# Reworking an Antibody Fv against a Bacterial GST C-Terminal Domain Protein

The target is a glutathione S-transferase C-terminal domain-containing protein from Gammaproteobacteria. The binder is an antibody Fv, a heavy-chain variable domain paired with a light-chain one.

Target sequence: MAFSQTDPNNYLHSQSANALPEMLAMITQFDTEFKGLLERYRCAKRYHEPTLTTDRQACEQYISKLELRLIQHQYLISNHPSLADLALMPFIRQFARVERQWYLQAPYPKLRQWLNHYLQSKMFTKVMAQYPLWLETKQDYIFGHGQ

Starting design: VH: QVQLPESGPRLVKPSETLSLTCSVSGESISGSDYFWTWIRQHPGKGLEWIGNIHSSGRAIYSPSLKTRLTISIDTSKNQFYLRLNSATAADTAVYYCARDVFYDVSTFVIFLGMDVWGQGTTVTVSS VL: DIVMTQSPLSLPVTPGEPASISCRSSQSLLLLNGSSGLDWYLQKPGQSPQLLIYLASNRASGVPDRFSGSGSGTYFTLKISRVEAEDVGVYYCMQNFNMRPTFGQGTKVEIK

Structure prediction before any mutation:
């Protein structure tokens, strides 16, 4: 309720009954499932484990789903930015840095365009300042302390 | 009965643009669970995926052709298109359109294969 | 890209006998649900390709039960239990693991 009155860009998609539950389900799935897979992949690269490709491929199952969403519309939920885009960006940024050269050639061109948009945007910094308490709570749930 | 006839010029001069149309009949191209796909086959060679497009208008291209390739869709005409700029003899091939079916499972996507193919059209690039 | 390697590249057969084609991928095709993103296609002489098998082991609609697919991960097999004359053509495996599918080189099946 109060967020929709202070949400001028409609990140919650308050006019769609299914949008917020879908956003929260996606964010929860990444925090509870993808986060562990990503940490395995990062550790495999760091310590030169023979499982590197397999650990990456487990992440790629989730990455392919995001690519499919971005093939269907410009942002993760719709053609407009949402809370899902803001919340998932840190996970994808970390993924993209593990094997940078592979990522640049990987079959996820829409995801690369999407991530580059947010990494180069000064508006992301302004949005975080505009919604500090609500977004910090959601990012702390996802990342532990909002970083 | 879904059918995917390909059409366009069968002879293209070098440096010109190779342009093909895939006409979808028997169903709407606007279905959300399909990638509308272009495949080619060089003389005496195997199959090569070159790109696809979703009814959203968003396309993915083979890296080897990306700089010359455009795939587009017109949902009002129930058609999708291939344009390959700066054609050379190496682009001589049979070109197929196909429908690739995907299934959205809550955690990930599964591809169920290219279940409908066009009959193919031979394009020759020569002077 | 994921490289798909078929063996053999040429397979002469006698009608009524079994045939087997293998396909190996440079990376695992295993999906989180335990299936593998691997298709088999048949291109009969003068025709466009047709889907035979998807997800490594599922027959496409209308495909005779003499065709079967098996395998997981990086190694896959297409079997024809009793070859018929109409089964001649080029068989392709294709990985459908990610958004950039790739084909094997093809196996030409022909009557001895």
């Amino acid at each position: 309720m109060a967020f929709s009155q202070t949400d001028p860009n409609n990140y919650l998609h308050s006019q769609s009954a299914n949008a917020l539950p879908e956003m929260l389900a996606m964010i929860t799935q990444f925090d509870t499932e993808f986060k562990g897979l990503l940490e395995r992949y990062r550790c495999a690269k760091r310590y030169h484990e023979p499982t590197l490709t397999t650990d990456r491929q487990a992440c790629e199952q989730y990455i392919s789903k995001l690519e499919l969403r971005l093939i269907q519309h410009q942002y993760l939920i719709s053609n407009h930015p949402s809370l899902a885009d803001l919340a998932l960006m840190p996970f994808i940024r970390q993924f993209a840095r593990v094997e940078r050269q592979w990522y640049l050639q990987a079959p996820y061109p829409k995801l690369r365009q999407w991530l580059n948009h947010y990494l180069q945007s000064k508006m992301f910094t302004k949005v975080m300042a505009q919604y500090p308490l609500w977004l910090e709570t959601k990012q702390d749930y996802i990342f532990g302390h909002g970083q | 009965q879904v059918q995917l006839p390909e059409s366009g010029p069968r002879l293209v001069k070098p440096s010109e643009t190779l342009s093909l149309t895939c006409s979808v009949s028997g169903e709407s191209i606007s279905g959300s669970d399909y990638f509308w796909t272009w495949i080619r086959q060089h003389p005496g060679k195997g199959l090569e995926w070159i790109g696809n497009i979703h009814s959203s208008g968003r396309a993915i291209y083979s890296p080897s052709l990306k700089t010359r390739l455009t795939i587009s869709i017109d949902t009002s005409k129930n058609q999708f298109y291939l344009r390959l700029n700066s054609a050379t003899a190496a682009d001589t091939a049979v070109y197929y359109c196909a429908r690739d079916v995907f299934y959205d499972v809550s955690t990930f996507v599964i591809f169920l294969g290219m279940d409908v193919w066009g009959q193919g059209t031979t394009v020759t690039v020569s002077s | 890209d994921i490289v798909m390697t078929q063996s053999p590249l040429s397979l002469p057969v006698t009608p009524g006998e079994p045939a087997s084609i293998s396909c190996r991928s440079s990376q695992s095709l295993l999906l989180l649900n335990g299936s593998s993103g691997l298709d088999w296609y048949l291109q009969k002489p003068g025709q466009s390709p047709q889907l035979l098998i998807y997800l490594a082991s599922n027959r496409a609609s209308g495909v005779p039960d003499r065709f079967s697919g098996s395998g997981s991960g990086t190694y896959f097999t297409l079997k024809i239990s009793r070859v018929e004359a109409e089964d001649v053509g080029v068989y392709y495996c294709m990985q459908n693991f990610n958004m950039r599918p790739t084909f094997g080189q093809g196996t030409k099946v022909e009557i001895k």

Residues are numbered sequentially along each chain as shown, not by an antibody numbering scheme. Every structure and every outcome below comes from a structure prediction model; no assay has measured any of it.

## The site

The binder sits on a largely helical surface of the target. At its center lies a greasy patch formed by the target's L68, L70 and I71. Around it are charged and polar residues: K65, E67, Q61, Q57 and R56 on the helices, Q72 and H73 in a loop. A second stretch, running from Q105 to K110, borders the site.

In the starting design, heavy-chain F35, F102 and V109 cover the greasy patch. Heavy-chain D104 forms a salt bridge with the target's K65, while heavy-chain R58 hydrogen-bonds to the backbone of L70. The light chain covers Q57, Q61 and Y62 through its first loop and F97, and reaches P107 through N98, M99 and R100.

Each step below tests one or more replacements on the working design, which is the best design so far.

## Step 1: light-chain F97R

The F97R variant binds the target far worse, by prediction, so the working design stays as it is. F97 lies in the third light-chain loop, where its ring packs on the target's Q57 and Q61. The model finds no reliable placement for the variant, so the new contacts of R97 are unknown. A likely reason is that a flat aromatic surface gives way to a charged chain, with the target's R56 in the neighborhood.

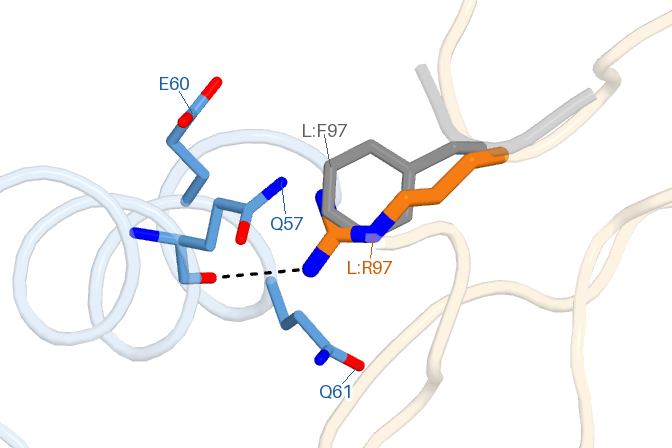
Light-chain F97R, with the old side chain in gray, the new one in orange and the target's Q57, E60 and Q61 in blue. Dashes in these pictures mark polar contacts in a single prediction; only those that persist from model to model count as bonds in the text.

## Step 2: heavy-chain S56H

Engineered into the working design, S56H is predicted to loosen binding to the target severely, and it is not kept. S56 sits in the second heavy-chain loop. Its small side chain hydrogen-bonds to the backbone of the target's I71 and rests against Q72. With histidine, the predicted pose is no longer dependable. The much larger ring probably does not fit the space that serine fills.

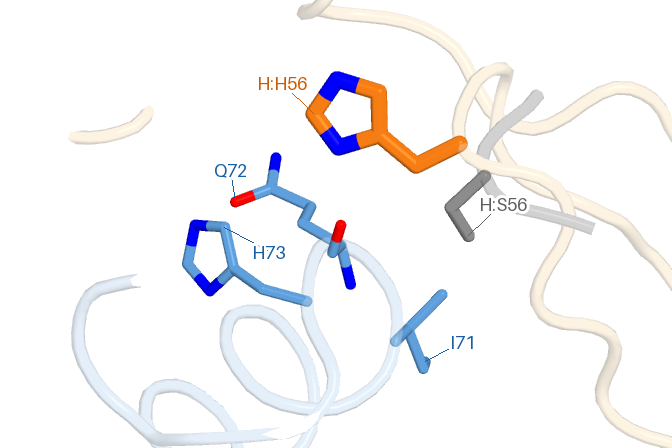
Heavy-chain S56H beside the target's I71, Q72 and H73.

## Step 3: heavy-chain F102L

The F102L variant shows reduced predicted binding, a plain loss, and the working design is unchanged. F102, in the third heavy-chain loop, packs on the target's L68. Leucine is also greasy, but it is smaller and has no ring, and the model cannot settle the variant's pose. Hydrophobic character alone is apparently not enough here; the size or the aromatic face of phenylalanine seems to matter.

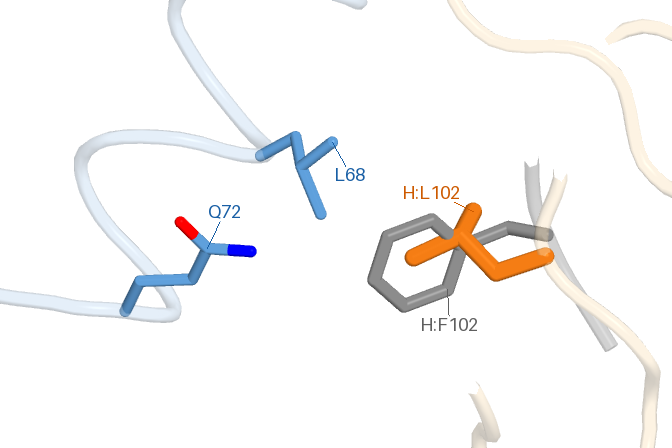
Heavy-chain F102L near the target's L68 and Q72.

## Step 4: light-chain L32K

It is through L32K that the binder is modified, and its predicted affinity for the target falls sharply; the replacement is dropped. L32 belongs to the first light-chain loop. Its backbone hydrogen-bonds to the target's Q61, and its side chain packs on Q61 and Y62. No trustworthy pose emerges for K32. Lysine can still offer a backbone contact, so the probable cost lies in placing a charge where a greasy side chain was packed.

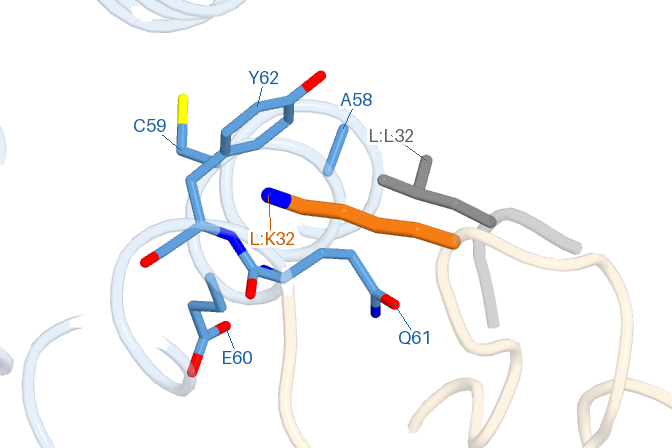
Light-chain L32K, the variant laid onto the earlier design's pose, with the target's A58, C59, E60, Q61 and Y62.

## Step 5: heavy-chain S32G

The S32G variant probably binds the target about as well as the working design, which therefore stands. S32, in the first heavy-chain loop, makes only a marginal contact with the target's Q72, and G32 makes no lasting one. Removing a side chain that does so little should cost little. Elsewhere, light-chain M99 loses its packing on the target's S64, with no clear effect on the outcome.

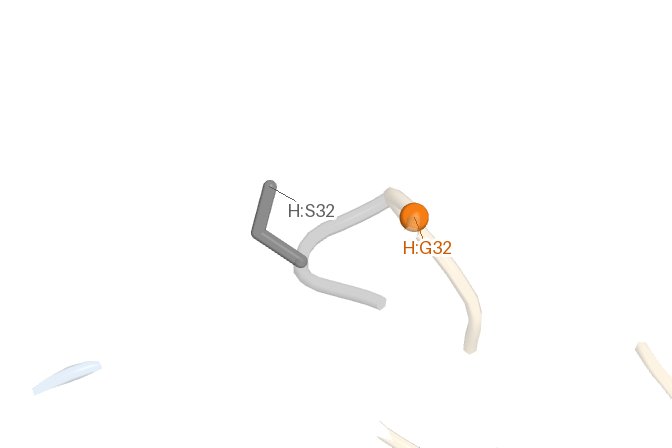
Heavy-chain S32G, the old binder laid onto the new pose; no target residue is close enough to be drawn.

## Step 6: heavy-chain V105W

Engineered into the working design, V105W is predicted to preserve binding to the target, and it is not carried forward. V105 lies in the third heavy-chain loop and only grazes the target's K65. In the variant, the backbone of W105 hydrogen-bonds to K65, while light-chain M99 again gives up S64. The large indole ring gains no listed packing of its own, which may be why the extra bulk brings no benefit.

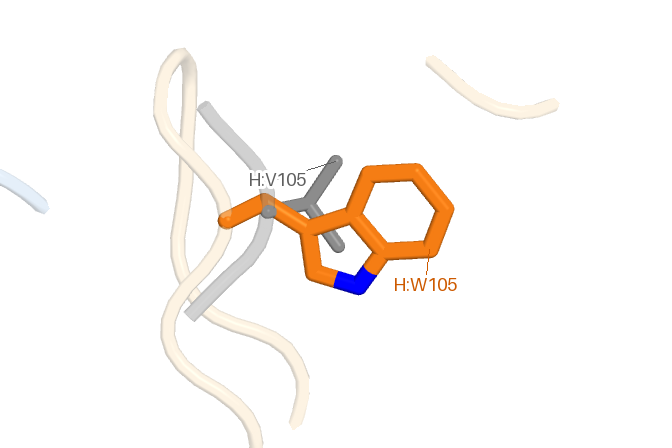
Heavy-chain V105W; no target residue is close enough to be drawn.

## Step 7: heavy-chain S106D

The S106D variant shows essentially unchanged predicted binding, and the working design keeps its serine. The backbone of S106 hydrogen-bonds to the target's K65. The backbone of D106 does the same and also reaches Q29, and light-chain L30 gains a backbone hydrogen bond to Q61. Light-chain M99 loses S64. An acid near a lysine sounds attractive, but the model shows no salt bridge from D106, so its charge may be adding little.

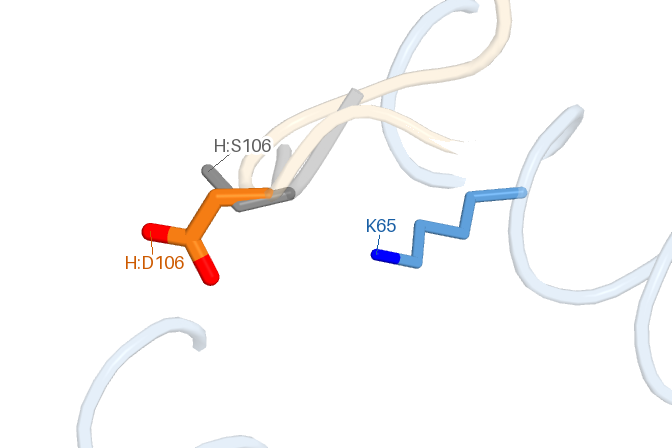
Heavy-chain S106D with the target's K65.

## Step 8: heavy-chain R58E + heavy-chain I60P + light-chain L31N

It is through R58E + I60P + L31N that the binder is modified, and its predicted affinity for the target falls steeply; all three are set aside. R58 hydrogen-bonds to the backbone of the target's L70 and packs on L70, I71, H73 and K110, despite the like charge of K110. I60 packs on I71 and P109, while L31 lightly touches Q61. The variant has no dependable pose. Losing the long arginine and the greasy isoleucine may both hurt, but the trio cannot be divided into separate effects.

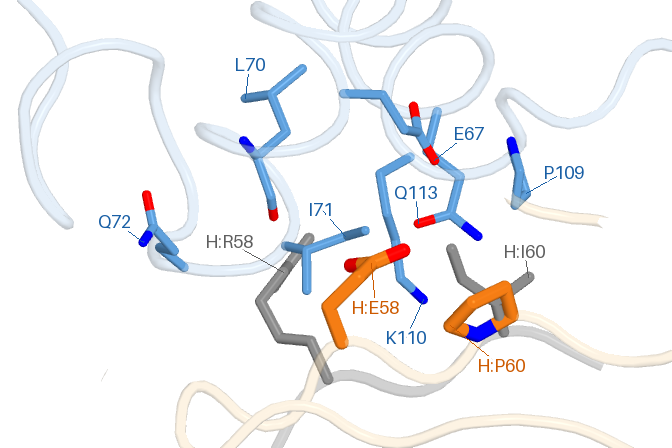
Heavy-chain R58E and I60P, the variant laid onto the earlier design's pose, with the target's E67, L70, I71, Q72, P109, K110 and Q113.

## Step 9: heavy-chain R58E + heavy-chain D104Y + light-chain M99K

The R58E + D104Y + M99K variant probably binds the target far worse, and the working design does not change. R58 has the contacts just described. D104 forms a salt bridge with the target's K65, and M99 packs on S64, E67, L68 and P107. Again the model offers no pose to rely on. D104Y removes the negative partner of K65, a plausible loss, though no single replacement can be blamed.

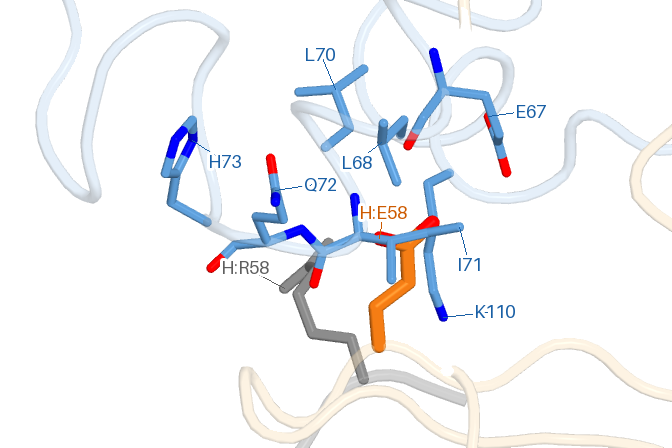
Heavy-chain R58E, the variant laid onto the earlier design's pose, with the target's E67, L68, L70, I71, Q72, H73 and K110.

## Step 10: heavy-chain H54Y

Engineered into the working design, H54Y is predicted to tighten binding to the target, and it is carried forward. H54, in the second heavy-chain loop, packs on the target's I71 and Q72. Y54 keeps both contacts and adds a hydrogen bond to Q72. Tyrosine suits a spot that is part greasy and part polar, which probably explains the gain, even though light-chain M99 loses its packing on S64.

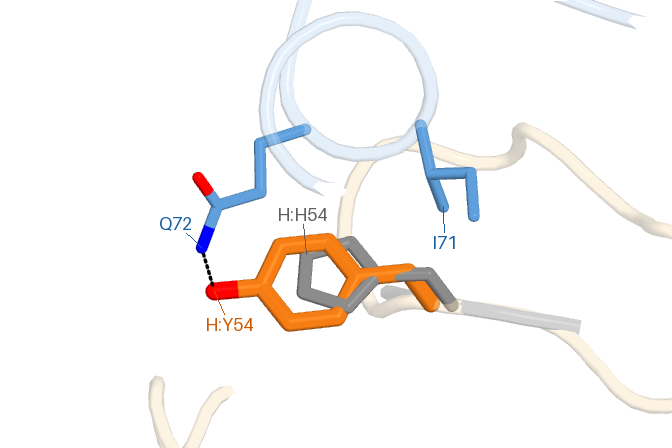
Heavy-chain H54Y against the target's I71 and Q72.

## Step 11: heavy-chain D104E

The D104E variant shows improved predicted binding over the design with Y54, and E104 joins the working design. D104 holds a salt bridge with the target's K65. Glutamate keeps that bridge and also packs on L68. The two acids carry the same charge, so the likely advantage is the longer side chain, which can serve the lysine and the leucine together.

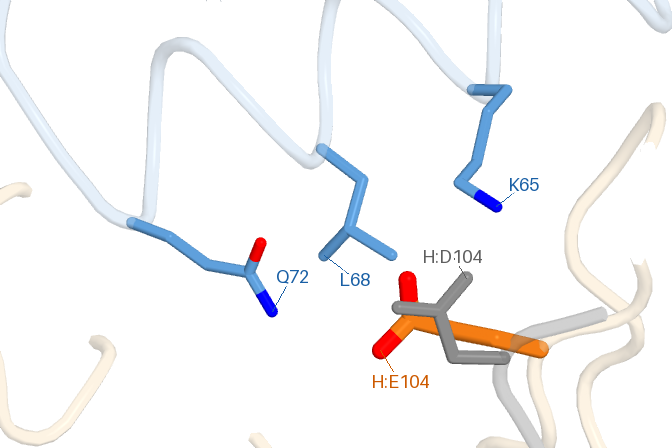
Heavy-chain D104E with the target's K65, L68 and Q72.

## Step 12: light-chain N98K

It is through N98K that the binder is modified, and its predicted affinity for the target drops heavily; N98 is retained. N98, in the third light-chain loop, packs on the target's P107. K98 still packs there and gains a salt bridge with E60, but it also comes close to the like-charged R56. Meanwhile light-chain R100 loses its hydrogen bond to the backbone of A106, and heavy-chain V109 shifts from S64 to K65. Repulsion from R56 and the disturbed neighbor may outweigh the new bridge.

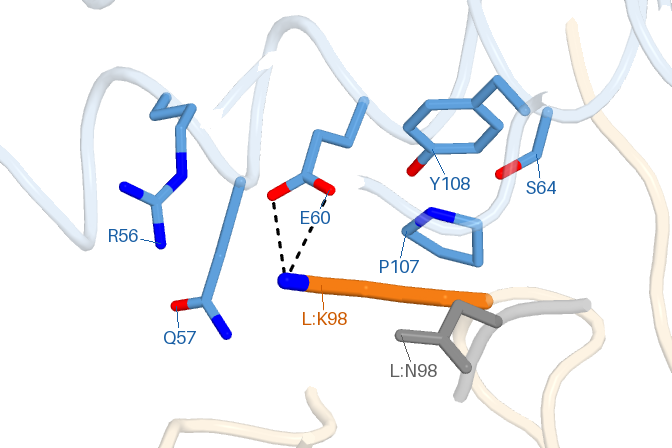
Light-chain N98K among the target's R56, Q57, E60, S64, P107 and Y108.

## Step 13: heavy-chain T107S

The T107S variant probably binds the target about equally well, and the working design keeps T107 for now. This residue, in the third heavy-chain loop, packs on the target's Y62, and S107 does too. The two side chains are both small and carry a hydroxyl, so a similar result is reasonable.

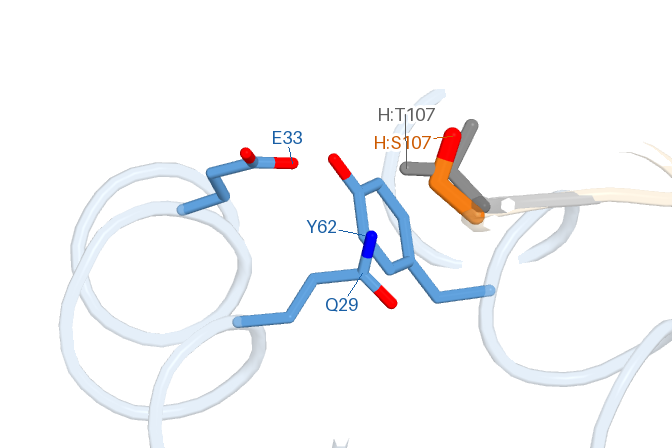
Heavy-chain T107S near the target's Q29, E33 and Y62.

## Step 14: heavy-chain V105M + heavy-chain T107S + light-chain G37A

Engineered into the working design, V105M + T107S + G37A is predicted to tighten binding to the target, and all three are carried forward. The contacts do not explain why. The backbone at position 105 hydrogen-bonds to the target's K65 before and after, residue 107 still packs on Y62, and light-chain position 37 has no lasting target contact in either form. T107S alone made no clear difference, so the gain may come from V105M, G37A or the combination.

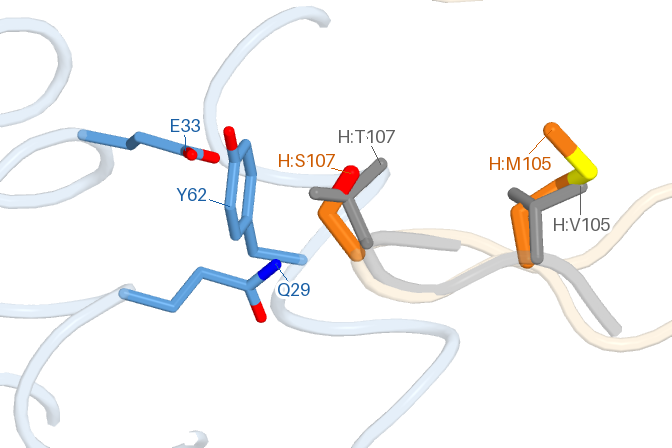
Heavy-chain T107S and V105M with the target's Q29, E33 and Y62.

## Step 15: light-chain M99F

The M99F variant shows unchanged predicted binding, near enough, and M99 stays. M99 packs on the target's S64, E67 and L68. F99 keeps all three and adds I71 and Y108. More contact does not translate into a better prediction here, perhaps because the flexible methionine already fills the spot well.

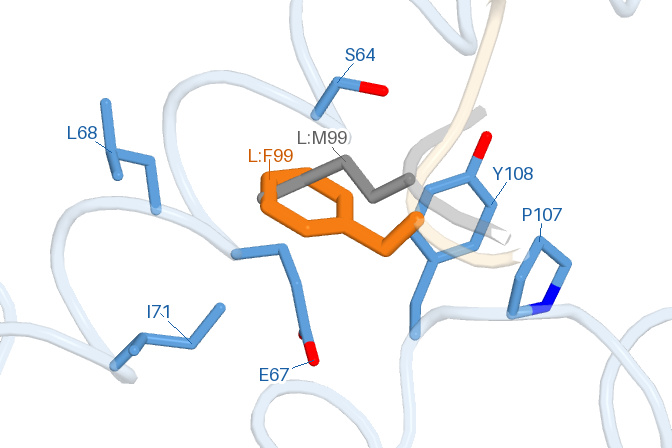
Light-chain M99F with the target's S64, E67, L68, I71, P107 and Y108.

## The resulting design

The best design is the one from Step 14. It carries heavy-chain H54Y, D104E, V105M and T107S with light-chain G37A, and is predicted to bind far better than the starting design.

Final design: VH: QVQLPESGPRLVKPSETLSLTCSVSGESISGSDYFWTWIRQHPGKGLEWIGNIYSSGRAIYSPSLKTRLTISIDTSKNQFYLRLNSATAADTAVYYCARDVFYEMSSFVIFLGMDVWGQGTTVTVSS VL: DIVMTQSPLSLPVTPGEPASISCRSSQSLLLLNGSSALDWYLQKPGQSPQLLIYLASNRASGVPDRFSGSGSGTYFTLKISRVEAEDVGVYYCMQNFNMRPTFGQGTKVEIK

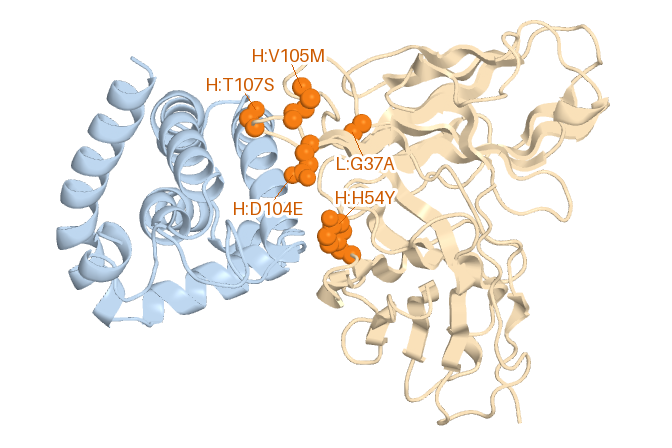
The whole final complex, with the target in pale blue, the binder in pale orange and the side chains that differ from the start as orange spheres.

## What this target wants from a binder

The predictions favor a greasy, aromatic center. Heavy-chain F35 and F102 cover the target's L68, with F35 also on I71, and F102 does not tolerate trimming to leucine. On the light chain, F97 and L32 should stay uncharged and hydrophobic over Q57, Q61 and Y62. Position 99 accepts methionine or phenylalanine.

Around that center, chemistry must be matched to the neighbor. The target's K65 favors an acid at heavy-chain 104, with glutamate preferred to aspartate. Heavy-chain 54 favors tyrosine over I71 and Q72, and heavy-chain 56 needs something as small as serine. R58 is best left alone: both variants with glutamate there fail, though always alongside other replacements.

Avoid adding positive charge on the light chain near the target's R56, even when an acid such as E60 is within reach. Expect little from heavy-chain 32, 106 or 107 when changed alone. The benefit of V105M with G37A remains unassigned, and testing each separately would be the natural way to resolve it.